Target: the C-terminal domain of a DnaA-type chromosomal replication initiator protein from a dsDNA virus of prokaryotes.

Target sequence: MIVKNINDERDVLALCDIATKVCGLNEGDLIRKDLGSKAEKYTVPRTIVAVIARKDLKIHYKVIADVLHKDRTSIYHYENKHKSDYATYPKYRNYYNEIFNIYSKIKENKKDFKSKSELIRFLKDNGIENVGKENLDDFHIAINIITDDFKTSVNCNYTEFSDVYDKCNEVLDNYNIRIYIST

Starting binder: DDDDDDSKLIIHIKKRDGKKIIRAFLITSDGRARLIREVEANIHISRARMDGGRYSRMVFEADDGSLIIVFKGADEEELLELAEEIIEELLE

Backbone model:
């Protein structure tokens, strides 16, 4: 069953960024189609990203496979190998622990909104407001911001989406929220 | 309407200081947004025409002269291929 998490792809990419820095790789190395499919240099960090995404974040195999440009079968194999690799392969274990510790600290430092009103005010204070109905095109876009307890929407025209979406991600980076796009 | 299940490709073309900034987003049918490409190119690269396709499309022009093109389709892989084709034409 696919777990519906609107920001799952961004979470996998964030794990890739952490793993890239920890393992001394170049930006984008883990998400390139053609790069080192069997090289231990890339396979170890890809495996760690997949395992954390599956076991801690409960992200579906398809999402992880799409980001890493691997078959879903590969993600399944990564997950199944983790226990053995962690127990018997010190390089894997050390990278896993370092990546997981950094990931966990980022996760622990994320803040929660206490109410819908707090979220709406926060967005407004950061210059993120709905486009009024009089100024919305017939075909427009909604950025839905979802917490465990409530949600709100930022309606904008397609002309504004790129900037508004970027700003939403920037200002909400340290908060426990998910984004779902309605068109 | 069945169109609600479609994915969308959004291509935002912005001119800045004699250069083009091209951003391509794929919005999947389940509402996930993926920035699939971001490129900056010199003014000397001619923008290719993007008027030929079997995909449903919308075109918007922003007040700052930016051009936003939206394609919709049920097949994400076809939309990804379309995005690469359009971006390659824009960079030529």
């Amino acid at each position: 069953m696919i777990v519906k998490n609107i920001n799952d792809e961004r979470d996998v990419l964030a794990l890739c960024d952490i793993a890239t820095k920890v393992c001394g790789l170049n930006e984008g190395d883990l998400i390139r189609k053609d790069l080192g499919s069997k090289a231990e240099k890339y396979t170890v960090p890809r495996t760690i990203v997949a395992v954390i995404a599956r076991k801690d974040l409960k992200i579906h195999y398809k999402v992880i496979a799409d980001v890493l440009h691997k078959d879903r079968t590969s993600i399944y194999h990564y997950e199944n190998k983790h226990k053995s690799d962690y127990a018997t392969y010190p390089k894997y274990r050390n990278y896993y622990n370092e990546i997981f510790n950094i990931y966990s600290k980022i996760k622990e430092n994320k803040k929660d909104f206490k109410s819908k009103s707090e979220l709406i005010r926060f967005l407004k204070d950061n210059g993120i407001e709905n486009v009024g109905k009089e100024n919305l095109d017939d075909f427009h876009i909604a950025i839905n911001i979802i917490t465990d307890d409530f949600k709100t929407s930022v309606n904008c025209n397609y002309t504004e989406f790129s900037d508004v979406y970027d700003k939403c991600n920037e200002v909400l980076d340290n908060y426990n929220i998910r984004i779902y796009i309605s068109t | 309407d069945d169109d609600d299940d479609d994915s969308k490709l959004i291509i935002h073309i912005k001119k800045r200081d004699g250069k083009k900034i091209i951003r391509a987003f794929l919005i999947t049918s389940d509402g996930r947004a993926r920035l699939i490409r971001e490129v900056e190119a010199n003014i000397h690269i001619s923008r290719a025409r993007m008027d030929g396709g079997r995909y449903s499309r919308m075109v918007f022009e922003a007040d700052d002269g930016s051009l936003i093109i939206v394609f919709k389709g049920a097949d994400e892989e076809e939309l990804l291929e379309l995005a690469e084709e359009i971006i390659e034409e824009l960079l030529e």

Everything below about structure or binding is computed: a prediction model's scoring of the interface supplies each effect, and nothing here is measured.

## Design 1: Phe25Leu/Arg34Leu/Phe60Thr

All three mutations are on the binder's sheet. Phe25 (strand 2) packs against target Phe161, Ser162 and Tyr165. Arg34 (strand 3) lies against target Glu9, and Phe60 (strand 4) covers target Tyr158.

Predicted affinity falls, so the starting binder remains the working design. Leu25 keeps only Phe161, Leu34 leans on target His60 instead, and Thr60 reaches nothing steadily. The likely reason is the loss of two aromatic side chains from a largely aromatic surface, though the three changes can't be separated.

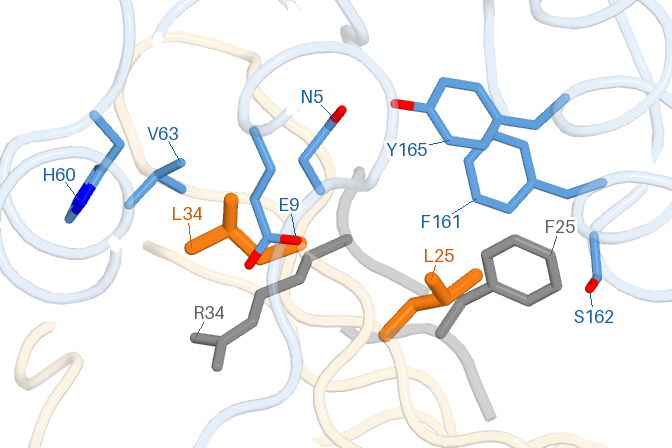
Arg34Leu and Phe25Leu, with the old side chains gray, the new ones orange and target residues, including Glu9, His60 and Phe161, blue. The close-ups each come from a single predicted structure, whose polar contacts are dashed; the text counts only contacts that most of the models share.

## Design 2: Ser7Asn/Glu61Tyr

Ser7 (strand 1) has no steady contact with the target, while Glu61 (strand 4) only grazes target Thr159.

The modelled interaction gets stronger, and both mutations carry forward into the working design. Neither new side chain touches the target. Instead, binder Ile27 now also packs on target Thr183, and Phe60 adds Thr159. Those gains may account for the improvement, but the contacts don't show how the mutations produce them.

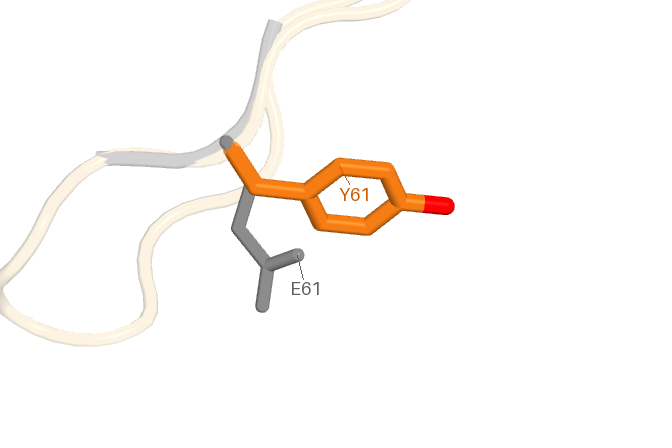
Glu61Tyr, old and new side chains overlaid, with no target residue close enough to be drawn.

## Design 3: Ala33Val/Ser66Ile

Ala33 sits mid-sheet on strand 3, packing on target Tyr165 and hydrogen-bonding to it through its own backbone. Ser66 (strand 5) touches nothing on the target.

This pair is predicted to be harmful, and the working design stays as it was. Val33 gains packing on target Phe161 and Ile181, but its backbone hydrogen bond is gone and the binder shifts. Ile66 still makes no contact. Perhaps the extra greasy contact doesn't repay the lost bond and the shift.

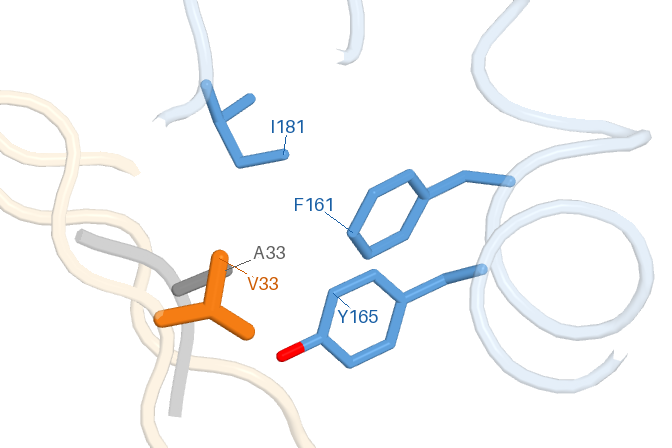
Ala33Val beside target residues Phe161, Tyr165 and Ile181.

## Design 4: Lys14Glu/Arg37Thr

Lys14 (strand 1) forms a salt bridge with target Asp163. Arg37 (strand 3) has no steady partner on the target.

Predicted affinity drops, and neither mutation is kept. The binder settles in a different pose, where Glu14 and Thr37 both lack target contacts. Charge offers a plausible reason: Glu14 is negative, like Asp163, so the salt bridge can't form.

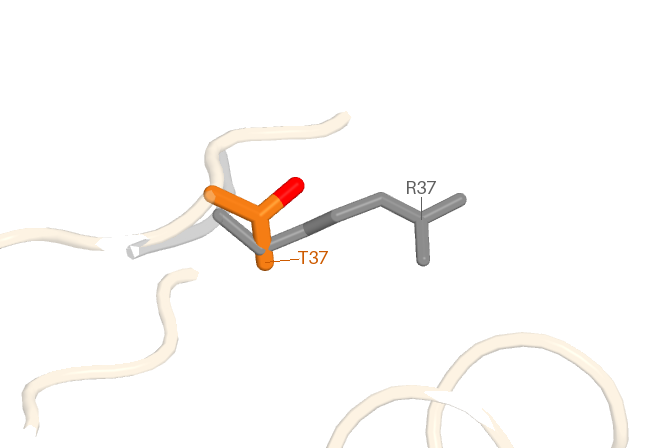
Arg37Thr, old and new side chains overlaid, with no target residue close enough to be drawn.

## Design 5: His12Asp/Ala33Leu

His12 (strand 1) packs on target Ser162. Ala33 has the Tyr165 packing and backbone hydrogen bond described above.

The model sees almost no change, so the mutations are set aside. Asp12 hydrogen-bonds to Ser162, and Leu33 packs on Phe161 and Tyr165 but loses the backbone bond. As the binder shifts, Lys14 and Arg16 pick up polar contacts with target residues 159, 162 and 163, while Phe25, Ile27 and Phe60 each lose a packing contact. The gains and losses plausibly cancel.

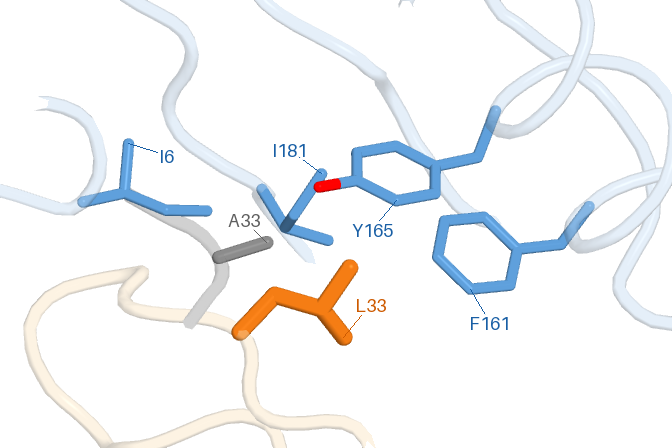
Ala33Leu near target residues Ile6, Phe161, Tyr165 and Ile181.

## Design 6: Glu38Lys/Leu80Phe

Glu38 (strand 3) just brushes target Lys4. Leu80, on the binder's helix, has no steady contact with the target.

The modelled interaction gets weaker, and the working design is unchanged. Neither Lys38 nor Phe80 makes a steady contact. Elsewhere, binder Arg23 gains a salt bridge with target Asp163 but gives up its hydrogen bond to Ser162. One possible cause is that Lys38 puts a positive charge near the equally positive Lys4.

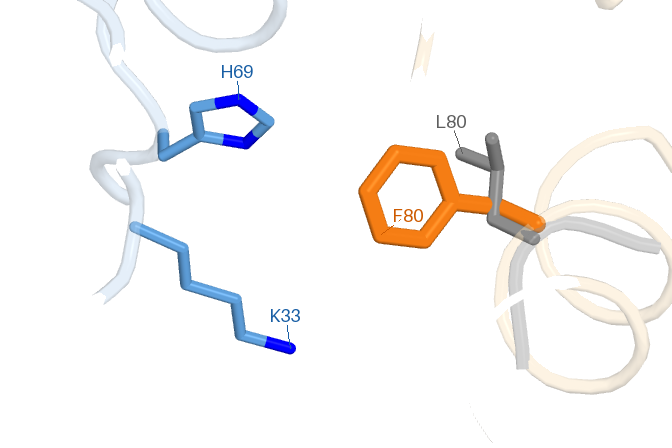
Leu80Phe, old and new side chains overlaid, with target residues Lys33 and His69.

## Design 7: Phe25Trp/Arg32Glu/Ile68Val

Phe25 packs on target Phe161, Ser162 and Tyr165. Arg32 (strand 3) has no steady contact, and Ile68 (strand 5) packs on target Tyr158 and Thr159.

Taken together, the changes are predicted to be harmless but no help, and they are not carried forward. Trp25 keeps all of Phe25's contacts and adds a hydrogen bond to Ser162. Val68 holds both of its partners, and binder Asp30 gains a salt bridge with target Lys4. Against that, Glu32 lies near target Glu9, a like-charge clash that may offset the gains.

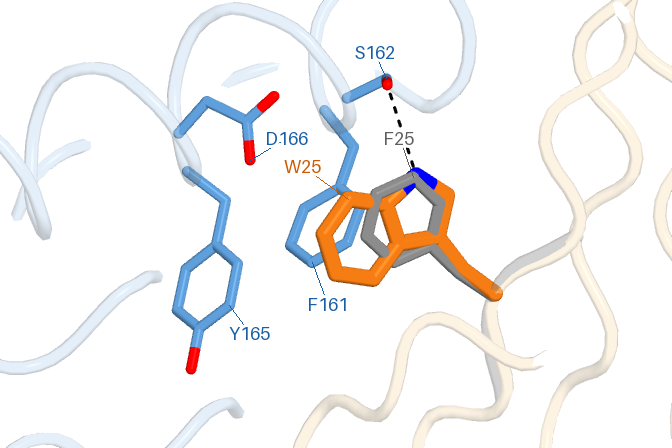
Phe25Trp, old and new side chains overlaid, with target residues Phe161, Ser162, Tyr165 and Asp166.

## Design 8: Val70Ala/Leu80Phe

Val70 (strand 5) packs on target Tyr158. Leu80 is the helix residue already seen without a target contact.

Predicted affinity falls a long way, and the working design stands. Yet Ala70 still packs on Tyr158, and Phe80 still touches nothing. A smaller side chain should bury less of the tyrosine, but the listed contacts don't explain so large a loss, nor do they divide it between the two mutations.

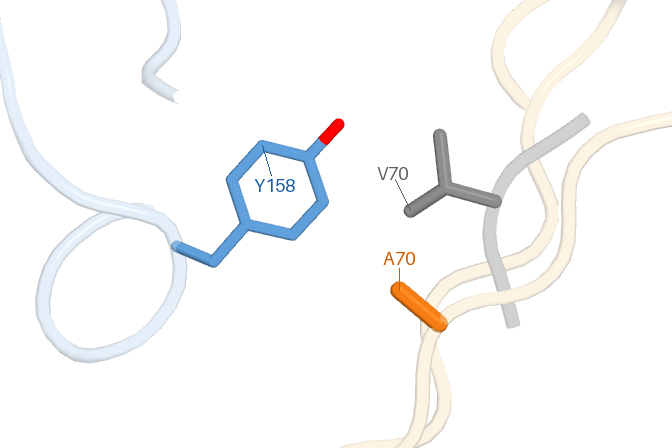
Val70Ala against target Tyr158.

## Design 9: Phe25Trp/Arg32Glu/Ala33Val

The first two mutations repeat from design 7. Here they join a change at Ala33, whose backbone hydrogen-bonds to target Tyr165, instead of one at Ile68.

This combination is predicted to be harmful, and nothing is kept. Trp25 again keeps its packing and bonds to Ser162. Glu32 has no steady contact. Val33 packs on Phe161, Tyr165 and Ile181, once more without the backbone bond. Since design 7 roughly breaks even, Val33 is the likelier burden, though the designs also differ at residue 68.

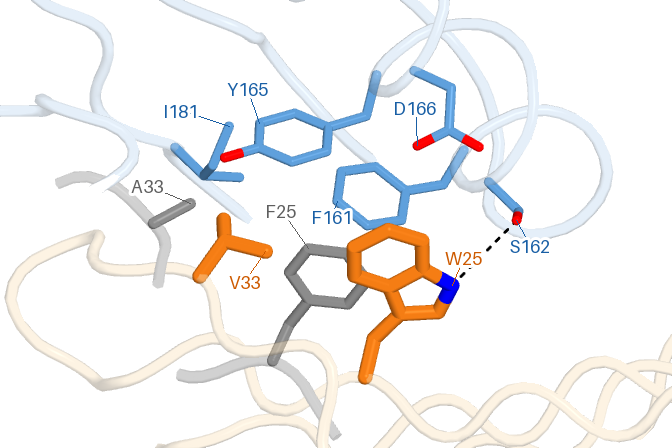
Phe25Trp and Ala33Val among target residues Phe161, Ser162, Tyr165, Asp166 and Ile181.

## Design 10: Ile10Leu/Arg32Trp/Ala62Gln

Ile10 (strand 1) packs on target Tyr158 and Phe161, and Ala62 (strand 4) on Thr159. Arg32 has no steady contact.

The modelled interaction weakens sharply, leaving the working design in place. Leu10 and Gln62 keep the old partners, and Trp32 finds new ones in target Ile6, Glu9 and Leu13. But the binder shifts, Ile27 loses Thr183 and Ile68 loses Tyr158. The bulky Trp32 may win its contacts at the expense of the rest of the sheet.

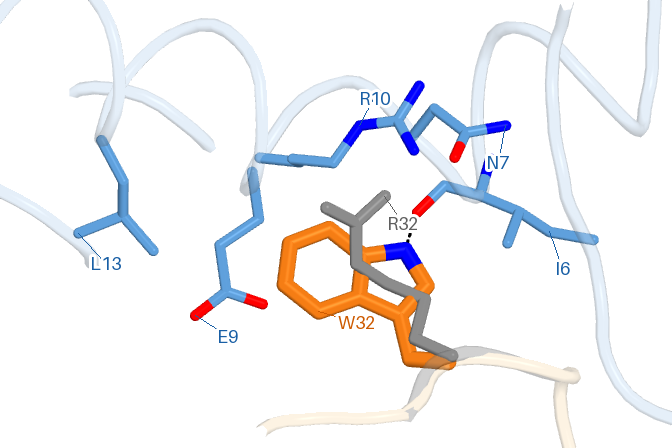
Arg32Trp, old and new side chains overlaid, near target residues Ile6, Glu9 and Leu13.

## Design 11: Ile27Lys/Leu35Phe/Phe60Arg

Ile27 (strand 2) packs on target Phe161, Ile181 and Thr183. Leu35 (strand 3) touches target Ile6, and Phe60 covers His140, Tyr158 and Thr159.

Predicted affinity collapses, and all three mutations are dropped. The model can't place this binder reliably, so its new contacts can't be read. A reasonable inference is that two positive charges replace greasy side chains where the target offers mainly nonpolar and aromatic surface.

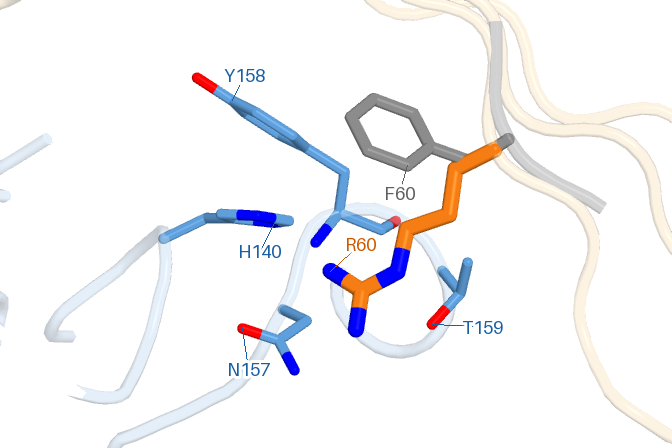
Phe60Arg laid onto the earlier pose, with target residues His140, Tyr158 and Thr159.

## Design 12: Arg23Phe/Leu35Tyr/Leu91Met

Arg23 (strand 2) hydrogen-bonds to target Ser162 and forms a salt bridge with Asp166. Leu35 packs on target Ile6, while Leu91, on the helix, has no steady contact.

The combination is predicted to be severely harmful, and the working design holds. Again the placement is too uncertain to yield trustworthy contacts. Phe23 has no charge to pair with Asp166, which probably contributes, but the share due to Tyr35 or Met91 is unknown.

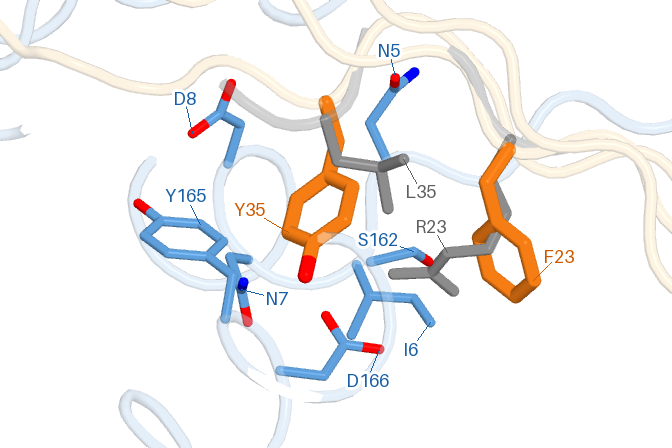
Leu35Tyr and Arg23Phe laid onto the earlier pose, with target residues including Ile6, Ser162 and Asp166.

## Design 13: Val39Phe/Met58Val

Met58 (strand 4) packs on target Tyr158. Val39 (strand 3) has no steady target contact.

Predicted affinity goes down, so both residues stay as they were. The binder shifts, and neither Phe39 nor Val58 touches the target steadily. Valine is shorter than methionine, which may be why the Tyr158 contact is lost.

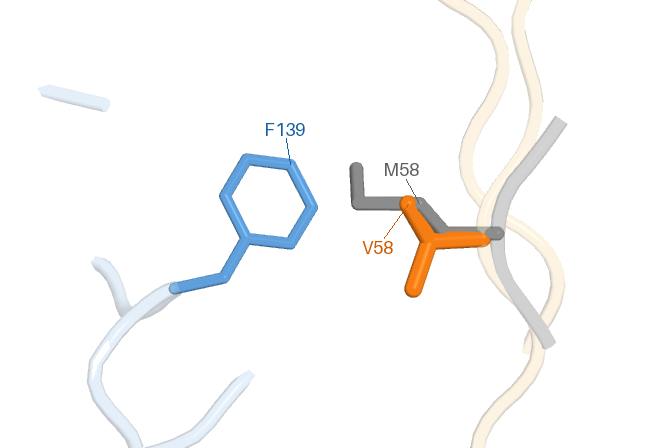
Met58Val, old and new side chains overlaid, with target Phe139.

## Design 14: Lys8Met/Arg23Lys

Lys8 (strand 1) packs on target Thr183 and hydrogen-bonds to it. Arg23 links to target Ser162 and Asp166.

The model scores this as a weaker interaction, and the working design is retained. Lys23 preserves both polar links. Met8 packs on Tyr158 and Thr183 but has lost the hydrogen bond, while Ile10 loses Tyr158 and Ile27 loses Thr183. The missing bond at residue 8 is a plausible part of the cost.

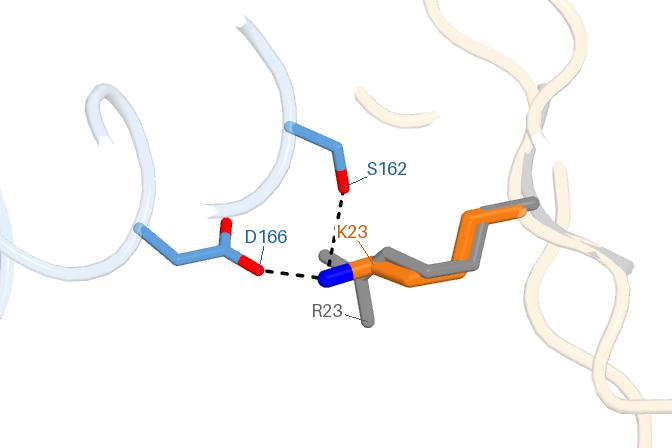
Arg23Lys, old and new side chains overlaid, with target residues Ser162 and Asp166.

## Design 15: Ile10Leu/Lys14Arg/Phe25Trp

Ile10 packs on target Tyr158 and Phe161, Lys14 pairs with Asp163, and Phe25 packs on Phe161, Ser162 and Tyr165.

Predicted affinity rises, and all three mutations join the working design. Leu10 and Arg14 keep their predecessors' contacts. Trp25 retains its packing, extends it to target Asp166 and hydrogen-bonds to Ser162. The larger aromatic, with its polar NH group, is a likely contributor, but no variant isolates it.

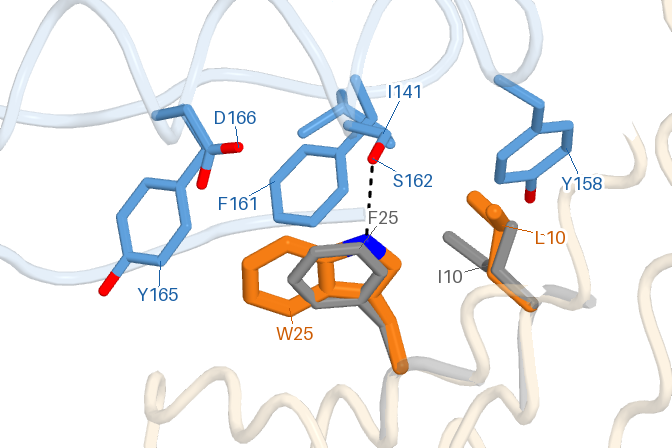
Phe25Trp and Ile10Leu, old and new side chains overlaid, with target residues including Tyr158, Phe161, Ser162 and Asp166.

## Design 16: Asp1Asn/Ile21Leu/Ser66Ile

Asp1 lies in the N-terminal loop, Ile21 on strand 2 and Ser66 on strand 5. None has a steady target contact.

The set is predicted to be harmful and is not adopted. The binder shifts, yet the three new residues remain without contacts, so the interface gives no clear reason for the loss.

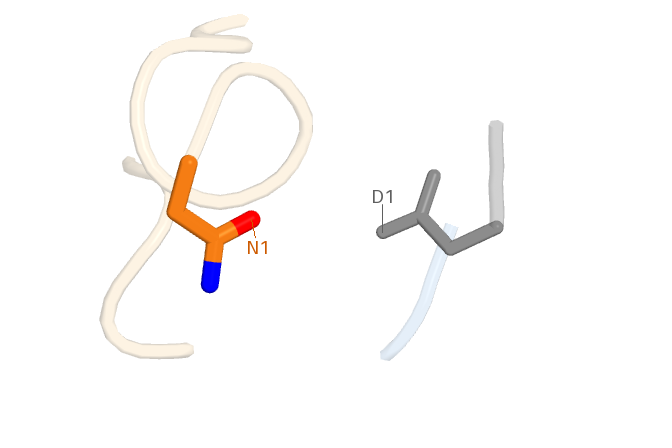
Asp1Asn, old and new side chains overlaid, with no target residue close enough to be drawn.

## Design 17: Asp1Asn/Ala62Glu/Ser66Ile

Asp1 and Ser66 change as in design 16, now alongside Ala62, which packs on target Thr159.

The modelled interaction gets weaker, and the working design keeps its residues. Glu62 still packs on Thr159 and adds a hydrogen bond, but the binder shifts and Phe60 loses its own Thr159 contact. That trade may explain part of the drop. The other two mutations also sit in the losing design before this one, so the blame stays shared.

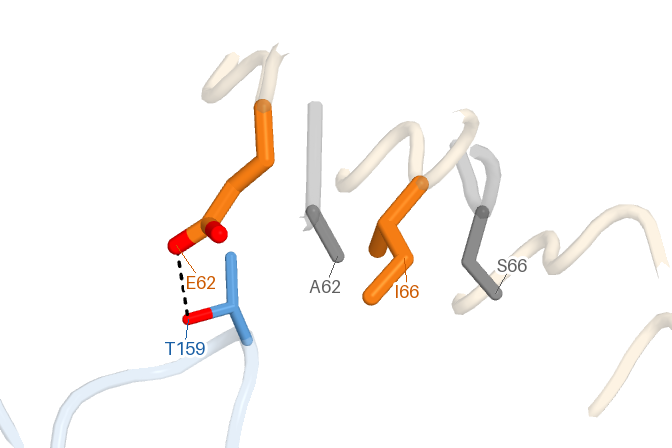
Ala62Glu and Ser66Ile, with target Thr159.

## The final design and what this target wants

The best design overall is design 15, which carries Ser7Asn, Ile10Leu, Lys14Arg, Phe25Trp and Glu61Tyr. Its predicted affinity is far above that of the starting binder.

Final binder: DDDDDDNKLLIHIRKRDGKKIIRAWLITSDGRARLIREVEANIHISRARMDGGRYSRMVFYADDGSLIIVFKGADEEELLELAEEIIEELLE

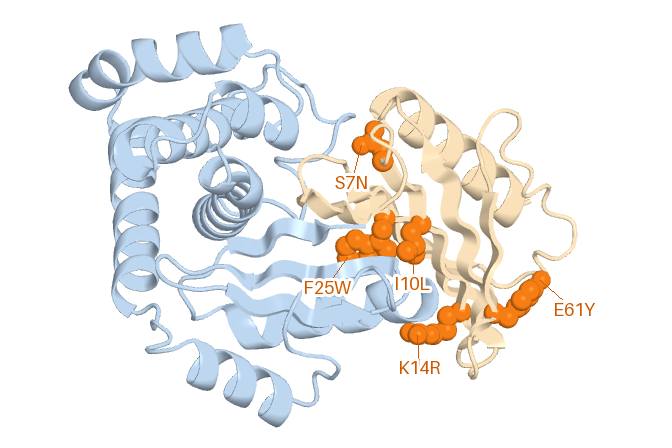
The whole final complex, target pale blue and binder pale orange, with the side chains that differ from the start shown as orange spheres.

The predictions favor a greasy sheet face with polar anchors. Target Tyr158, Thr159 and Phe161 want nonpolar cover from binder residues 10, 27, 58, 60, 68 and 70. Leucine serves at 10 in the final design, and valine keeps the contacts at 68. Methionine looks preferable to valine at 58, and phenylalanine to threonine or arginine at 60, though each of those replacements is tested only in company.

Position 25 calls for a large aromatic. Trp25 adds a hydrogen bond to target Ser162 each time it appears, but its designs range from worse to better, so it doesn't guarantee a gain.

Target Asp163 and Asp166 favor positive partners: lysine or arginine at 14, and arginine at 23, where lysine at least keeps the same contacts. Lys8 suits Thr183, which it both packs on and hydrogen-bonds to.

Small Ala33 seems the safer choice, since valine appears only in losing designs and leucine only breaks even. Best avoided are negative charge at 14, positive charge at 27 or 60, and bulky tryptophan at 32. Changes to Leu35 deserve caution too, as both designs that alter it lose their reliable placement, albeit alongside other disruptive mutations. Finally, residues that don't touch the target aren't automatically free to change: Ser66Ile appears only in losing designs, for reasons the contacts don't reveal.